Interviewer: Which surface does this nanobody cover on its target, an OB domain-containing protein from a Candidatus Pacearchaeota archaeon?

Target sequence: MPDEIKKRFTAFKLSLGLLSQGTIDFEQERFSRLILNNKEIVRVNIIATVVDKFVNEQGSYASVTIDDGTGNIRVKVFSDNIAMLKDLQLGDTLLVIGLLRHYNNELYILPEIIKQVDPRWLLARKLELQKEYGPSYETAMQKDTMSKASKPPQSSLSASSHTLSSPEPEITEEKIVDFIEPKEKTLREQVLEIIKEYEKEEGIDVDKLIMSLKAPVDNINSTIIELLEEGTIFEPRPGRLRIL

Starting binder: QVQLVESGGGPVEAGGSLRLSCAASGRTSRILEMAWFRQAPGKEREFLSVLDVYGPDTSIADSVKGRFTMSRDPAKITVYLQMNGLKPEDTAVYYCAAISDVYGYSPYDEDTVDDWGQGTQVTVSS

Here is the predicted structure of the unmutated complex.
């Protein structure tokens, strides 16, 4: 393959409680990564609720504090990036993909993508993490709940719809997912191609993407969610998808 | 995307000092780190120093530690390389570099650089 595309670190799906259990690693006297469960984590994919927002008077710094019931962390933006937090309000449920940074004994997220998402994502993420981490995840949740009495968001789980796709992605690291390149094009590849075709229009609407494909809508939605969580695509505004 | 403009190079006598500067323009909001490299005639490009634009952290190559210092202007995306005690072997083209993502484990590999400046010549005479 020709190449020369620089490879980005994967965004790991984590809870904030798991994040706090990691060990900070320094390289050449600078923060390098977080070590958790033998994984080296530099980029994270977090779903959590906004519990605090701060903007300094000069408009050169802003942050939100996000909490997922297992812990909290600040998401910090500087200078021209302050607009990423402009429309966020307390109680919003966010998908945050970004880089871990460390300064003055504080671990924080420098965001690459911030999206307001349906609160149902909090439950879906909790279930995903429970399957992957099992008892250690529950232990972290239990400890964090005892140490903080943060107010629960009122936008809680009132949405009663179930977007949970039935299949459990019980996937091992060496799953033979290296299946078969021989297939002409997977749904994932088809979705990415279409999004790429609309790059000059600054992305494609989700509805238009769904109508452009012949796969079942549930499969398309699951693929879109997977791509968003991996950081392969992003949603510059609700209902619009663009390659990251 | 990002344009980097170096300045401050030129001829200098051995033992002298120079201060290089690099101004970044364009899509600077995605820059994570700024770095200095140099390339002497007939040699590969050599990492010198890197600075985190969101904090005070810097790293500097052993070959120039104690003589070169990297700093930035807190008000804008401009970085400096202060070079003291210059030697003839410091003669090279000095390049400013911008790094806008995390690639692998070594941010000091030139393959992690997203944008390069045009370079500025430093010539140290004996």
């Amino acid at each position: 393959m020709p190449d020369e595309i620089k490879k980005r670190f994967t965004a790991f799906k984590l809870s904030l409680g798991l994040l706090s259990q990691g060990t900070i690693d320094f390289e050449q006297e600078r923060f390098s990564r977080l070590i958790l469960n033998n994984k080296e984590i530099v980029r994270v994919n977090i779903i959590a609720t906004v519990v605090d927002k701060f903007v300094n008077e000069q408009g050169s710094y802003a942050s939100v504090t996000i909490d997922d019931g297992t812990g909290n962390i600040r998401v910090k933006v500087f200078s021209d990036n302050i607009a990423m937090l402009k429309d966020l309000q307390l109680g919003d449920t966010l998908l945050v993909i970004g880089l871990l940074r460390h300064y003055n004994n504080e671990l924080y997220i420098l965001p690459e993508i911030i999206k307001q998402v349906d609160p149902r994502w909090l439950l879906a993420r909790k279930l995903e993490l429970q399957k992957e981490y099992g008892p250690s995840y529950e232990t972290a949740m239990q400890k964090d709940t005892m140490s903080k009495a943060s107010k629960p968001p009122q936008s809680s789980l009132s949405a009663s719809s179930h977007t949970l796709s039935s299949p459990e992605p019980e996937i091992t690291e060496e799953k033979i997912v290296d299946f078969i390149e021989p297939k002409e094009k997977t749904l994932r590849e088809q979705v990415l191609e279409i999004i790429k075709e609309y790059e000059k229009e600054e992305g494609i609407d989700v509805d238009k993407l769904i109508m452009s494909l012949k796969a079942p809508v549930d499969n398309i939605n699951s693929t879109i969610i997977e791509l968003l969580e991996e950081g392969t695509i992003f949603e510059p505004r609700p209902g619009r998808l663009r390659i990251l | 995307q990002v344009q980097l403009v170096e300045s401050g190079g030129g001829p200098v006598e051995a033992g002298g000092s120079l201060r290089l500067s690099c101004a970044a323009s364009g899509r600077t909001s995605r820059i994570l780190e700024m770095a200095w490299f140099r390339q002497a005639p007939g040699k590969e490009r050599e990492f010198l120093s890197v600075l985190d634009v969101y904090g005070p952290d810097t790293s500097i190559a052993d070959s120039v530690k104690g003589r070169f210092t990297m700093s930035r202007d807190p008000a804008k995306i401009t970085v400096y390389l202060q070079m003291n005690g210059l030697k003839p072997e410091d003669t090279a083209v000095y390049y400013c570099a911008a790094i806008s993502d995390v690639y692998g484990y070594s941010p000091y590999d030139e393959d992690t650089v997203d944008d390069w400046g045009q370079g500025t010549q430093v010539t140290v005479s004996s």

Designer: It covers a face built mostly of strands, plus a loop near the N-terminus. Basic target residues, including K6, R8, R30, R43 and R101, surround nonpolar ones such as F9, F78 and L99. Numbering is sequential along each chain, not an antibody scheme. All structures and binding changes here are computed, not measured.

Interviewer: With the starting binder as the reference, take D101G+G104D in CDR3. D101 forms salt bridges with target R8 and R43, close to the like-charged E112, while G104 grazes target F9. Is this predicted to favour binding or disfavour it?

Designer: It disfavours it, and no reliable pose emerges. Losing the salt bridges probably hurts, and the relocated aspartate does not appear to compensate.

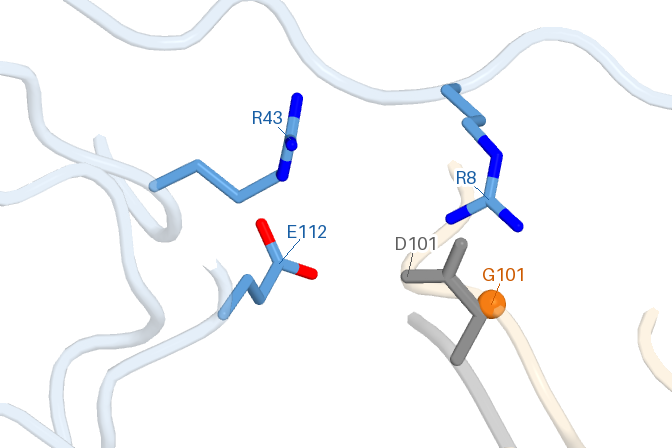
D101G with target R8, R43 and E112, the old side chain in gray, the new in orange and the target's residues in blue. Dashes in these pictures mark polar contacts in a single prediction; the text follows the consensus of the predictions, so the two can differ.

Interviewer: In T112D+V113D, T112 brushes target K6 and V113 hydrogen-bonds to it through the backbone. Would you expect a stronger or weaker binder?

Designer: Weaker, again without a dependable pose. Acids near a lysine look attractive, but adjacent ones may disturb this already acidic stretch of CDR3.

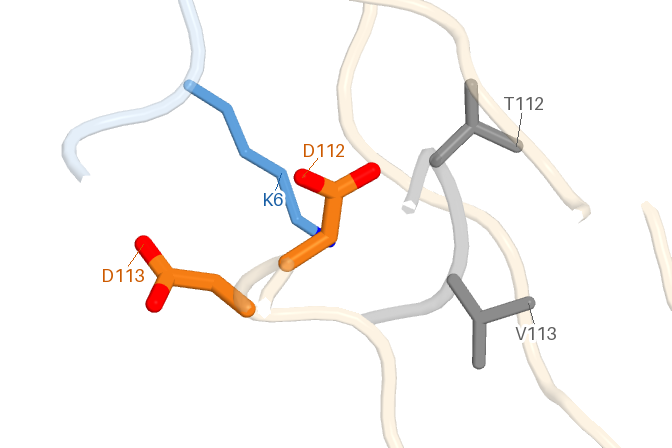
T112D+V113D laid onto the earlier pose, with target K6.

Interviewer: G55V+G104F replaces two glycines. G55, in CDR2, has no steady contact, and G104 only grazes target F9. What is the expected affinity change?

Designer: A large increase, making this the reference. V55 packs against target F78 and Y103. F104 lies against target K7 and F9, with a backbone hydrogen bond to K7. Binder E33 and D57 also gain salt bridges to target R101 and R30, respectively. Covering exposed nonpolar surface and stiffening the loops may both help, though neither mutation is isolated.

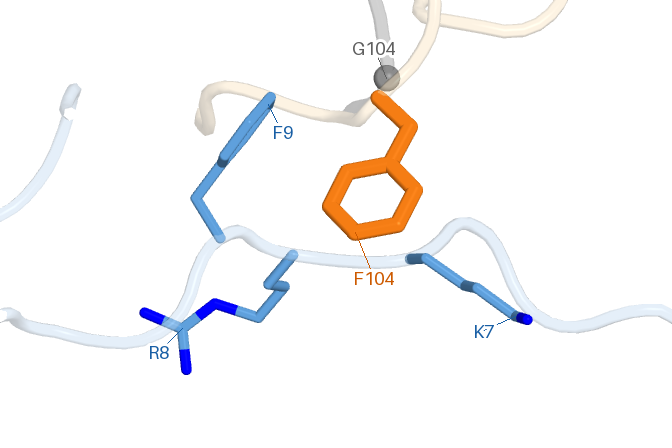
G104F with target K7, R8 and F9.

Interviewer: Next is V55L+T58Y. V55 rests on target F78 and Y103, and T58 just reaches target R30. Do the predictions favour it?

Designer: They strongly disfavour it. L55 keeps target Y103 but loses F78, Y58 adds no real contact, and those newly gained salt bridges disappear. The larger side chains may push CDR2 out of position.

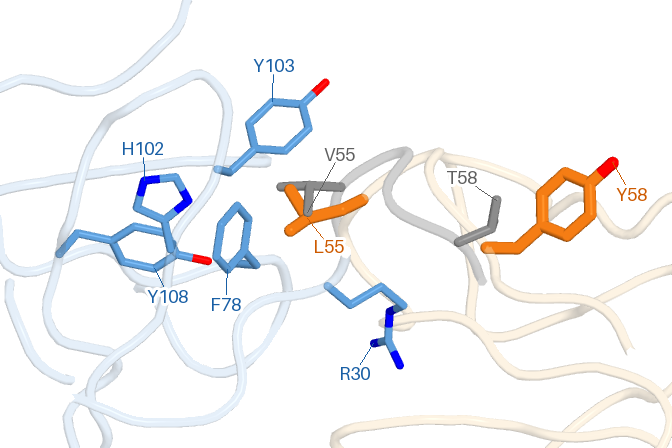
V55L+T58Y with target R30, F78, H102, Y103 and Y108.

Interviewer: For D111N+T112D, both old residues only skim target K6 in the reference. Is the modelled binder stronger or weaker?

Designer: Stronger, and it becomes the reference. N111 makes a backbone hydrogen bond to target K6, while D112 remains peripheral. The pose shifts: binder Y105 engages target F9, S32 and R33, and binder Y103 and F104 leave target K7. Moving the acid along may reseat CDR3. It also suggests that V113D, or the crowding of acids, was the earlier problem.

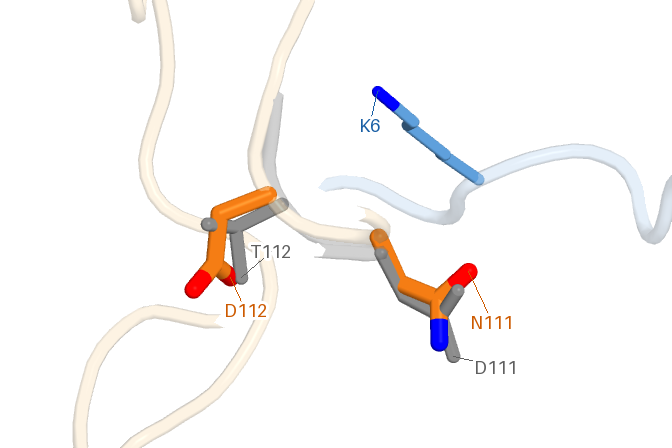
D111N+T112D with target K6.

Interviewer: In F104R+P107F, F104 by now only brushes target F9, and P107 packs against target Q28. What happens to predicted affinity?

Designer: Nothing to speak of, so the reference stays. R104 grazes target F9, and F107 grazes target E27, R30 and F31. In the shifted pose, binder Y108 trades a hydrogen bond to target R30 for one to Q28. Such exchanges may cancel out, and a ring at 104 seems dispensable here.

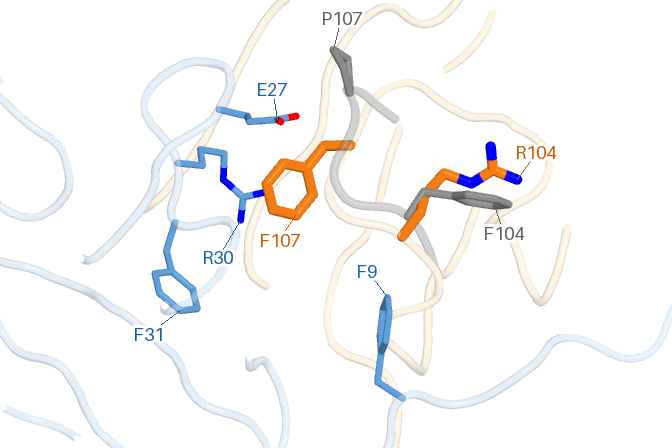
F104R+P107F with target F9, E27, R30 and F31, the old binder laid onto the new pose.

Interviewer: What about E33D+F104E? E33, in CDR1, pairs with target R30 and R101, and F104 has that light touch on target F9. Is modelled binding favoured or disfavoured?

Designer: Favoured, giving a new reference. D33 keeps the salt bridges, and E104 sits loosely by target K7, F9 and R33. As the pose shifts, binder L32 gains a backbone hydrogen bond to target R101 and binder Y108 engages target E27, though binder Y105 gives up its recent contacts. The shorter acid may draw CDR1 closer, and the extra negative charge may suit the basic surface.

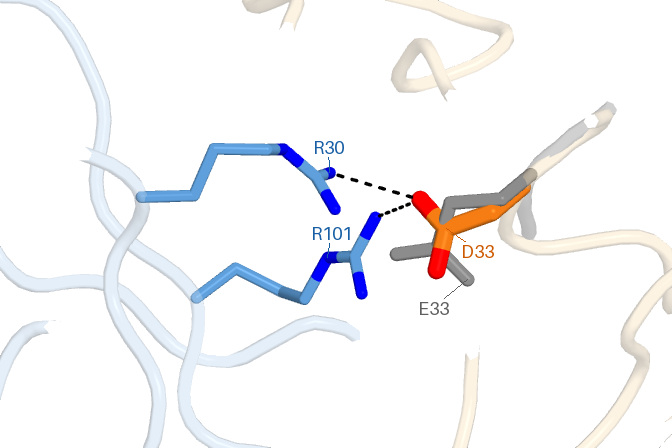
E33D with target R30 and R101.

Interviewer: L32P+L51F changes L32, which has that bond to target R101 and packs on target L99, and L51, which grazes target R30. Would you predict stronger or weaker binding?

Designer: Much weaker, with no convincing pose. Proline restricts the backbone and cannot donate a hydrogen bond, which could undo the hold of CDR1. The bulky F51 could also disturb the nanobody's own packing.

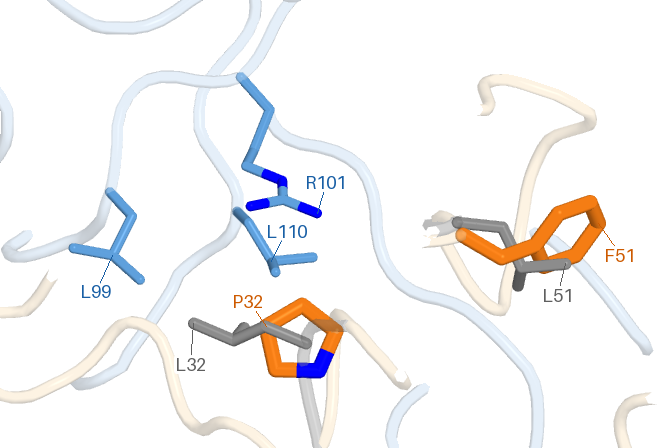
L32P+L51F laid onto the earlier pose, with target L99, R101 and L110.

Interviewer: In D57P+D112T, D57 has a salt bridge to target R30, and D112 lightly touches target K6. How is affinity expected to change?

Designer: It falls sharply. P57 packs against target Y103, and T112 stays marginal. The pose moves, adding CDR3 packing on target K6, K7 and F9 but breaking the backbone bond of binder L32. That packing apparently cannot replace the lost polar contacts.

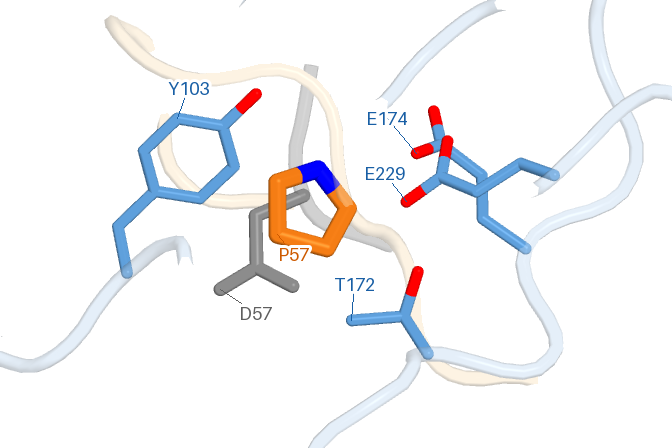
D57P with target Y103, T172, E174 and E229, the old binder laid onto the new pose.

Interviewer: Consider Y103R+N111D. Binder Y103 lies against target K6 and R8, and N111 now just skims target P2 and K6. Do the predictions favour the pair?

Designer: They disfavour it. R103 keeps only target K6, D111 merely grazes it, and binder D101 loses its packing on target R8. An arginine is plausibly unwelcome among these positive charges.

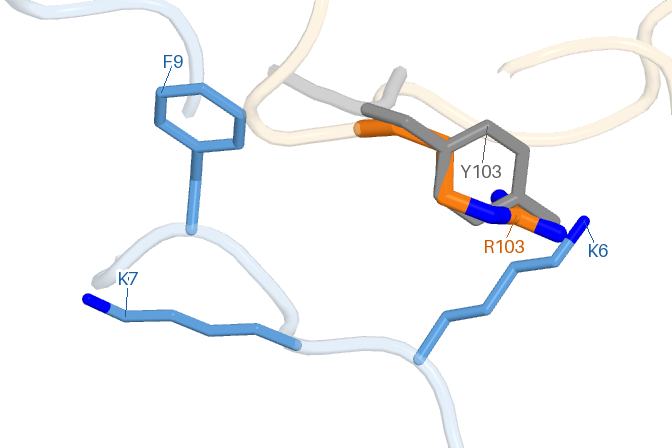
Y103R with target K6, K7 and F9, the old binder laid onto the new pose.

Interviewer: Y54W+Y108F alters two binder tyrosines. Y54 packs on target F78, while Y108 packs on target E27 and Q28 and hydrogen-bonds to the E27 backbone. Is the predicted binder stronger or weaker?

Designer: Weaker, with a shifted pose. W54 reaches target S79 as well as F78. F108 keeps its packing but loses the hydrogen bond, so the missing hydroxyl may be responsible, although the larger ring at 54 could contribute.

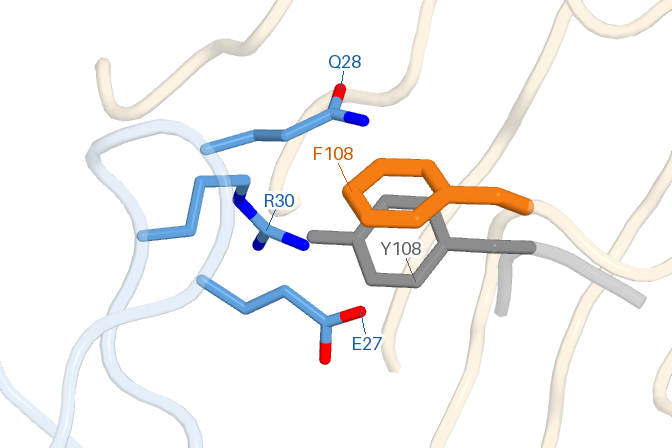
Y108F with target E27, Q28 and R30.

Interviewer: In V55P+N111D, V55 sits on target F78 and Y103, and N111 brushes target P2 and K6. What affinity change is expected?

Designer: A large decrease. P55 touches the same rings and D111 still skims target K6, but the pose shifts. Binder D57 loses its salt bridge to target R30, which binder D52 picks up, while P56 leaves target Y103 and the L32 backbone bond breaks. Consecutive prolines probably reshape CDR2.

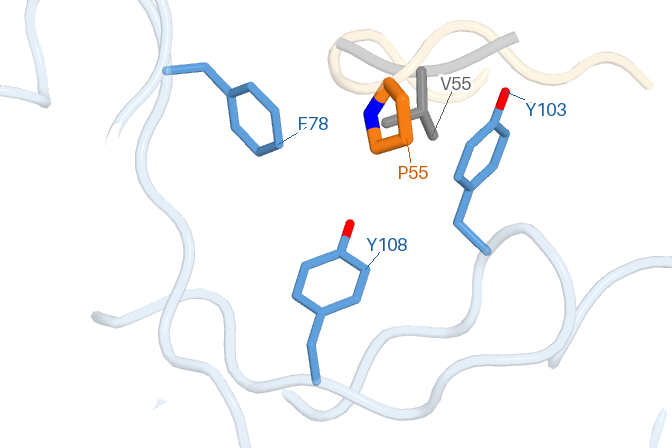
V55P with target F78, Y103 and Y108.

Interviewer: R30S+N111D changes the binder's own R30, which has no steady contact, along with N111 at the edge of target P2 and K6. Is that predicted to favour binding?

Designer: No, it disfavours it. S30 also finds no partner. In the shifted pose, D111 makes a backbone hydrogen bond to target K6, and binder E104 packs on target K7 and F9. These contacts don't explain the decline. Every variant restoring D111 fares worse, but each carries another mutation.

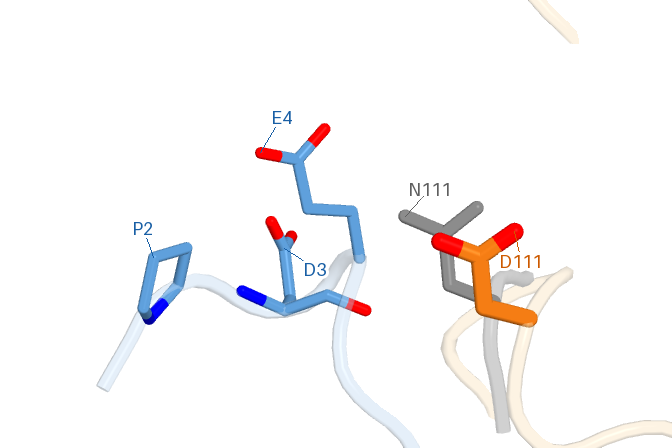
N111D with target P2, D3 and E4.

Interviewer: For Y54I+N111L, Y54 rests on target F78, and N111 grazes target P2 and K6. Would you expect a stronger or weaker binder?

Designer: Much weaker. I54 packs on target F78 and L110, and L111 brushes target E4 and K6. The pose shifts, pulling binder V55 off target F78 and breaking the L32 backbone bond. Tyrosine may position CDR2 better than either isoleucine or tryptophan, and leucine may suit the charged edge poorly.

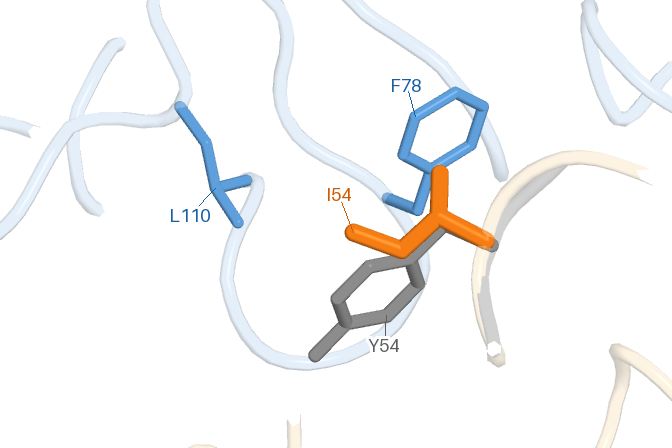
Y54I with target F78 and L110, the old binder laid onto the new pose.

Interviewer: Which design comes out best overall?

Designer: The one carrying E33D+G55V+G104E+D111N+T112D. It has a confidently modelled interface and is predicted to bind far better than the start.

Final binder: QVQLVESGGGPVEAGGSLRLSCAASGRTSRILDMAWFRQAPGKEREFLSVLDVYVPDTSIADSVKGRFTMSRDPAKITVYLQMNGLKPEDTAVYYCAAISDVYEYSPYDENDVDDWGQGTQVTVSS

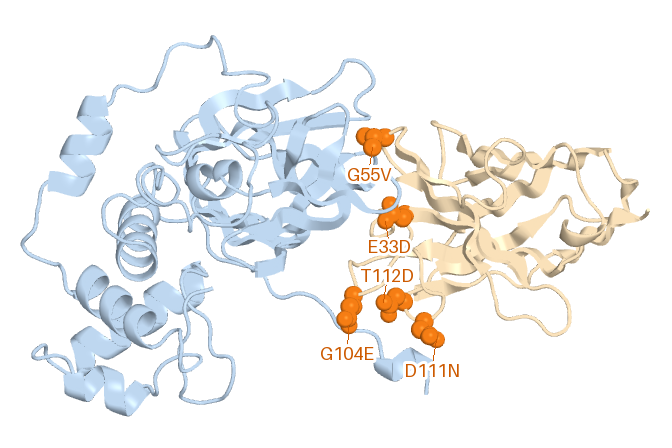
The whole final complex, with the target pale blue, the binder pale orange and side chains that differ from the start as orange spheres.

Interviewer: So what does this target want from a binder?

Designer: The predictions favour acids facing its basic residues: binder D33, D52 and D57 around target R30 and R101, binder D101 at target R8 and R43, and binder D114 at target K6. They favour closely fitted nonpolar packing, with binder Y54, V55 and P56 over target F78 and Y103, and binder L32 and V102 on target L99. Tyrosines suit binder 103, along target K6 and R8, and binder 108, beside target E27. Binder 104 is more tolerant.

Because the mutations come in pairs, individual blame is uncertain. Still, the predictions argue against prolines at binder 32, 55 and 57, extra bulk in CDR2, arginine at 103, removing the acid at 101, and crowding acids across 111 to 114.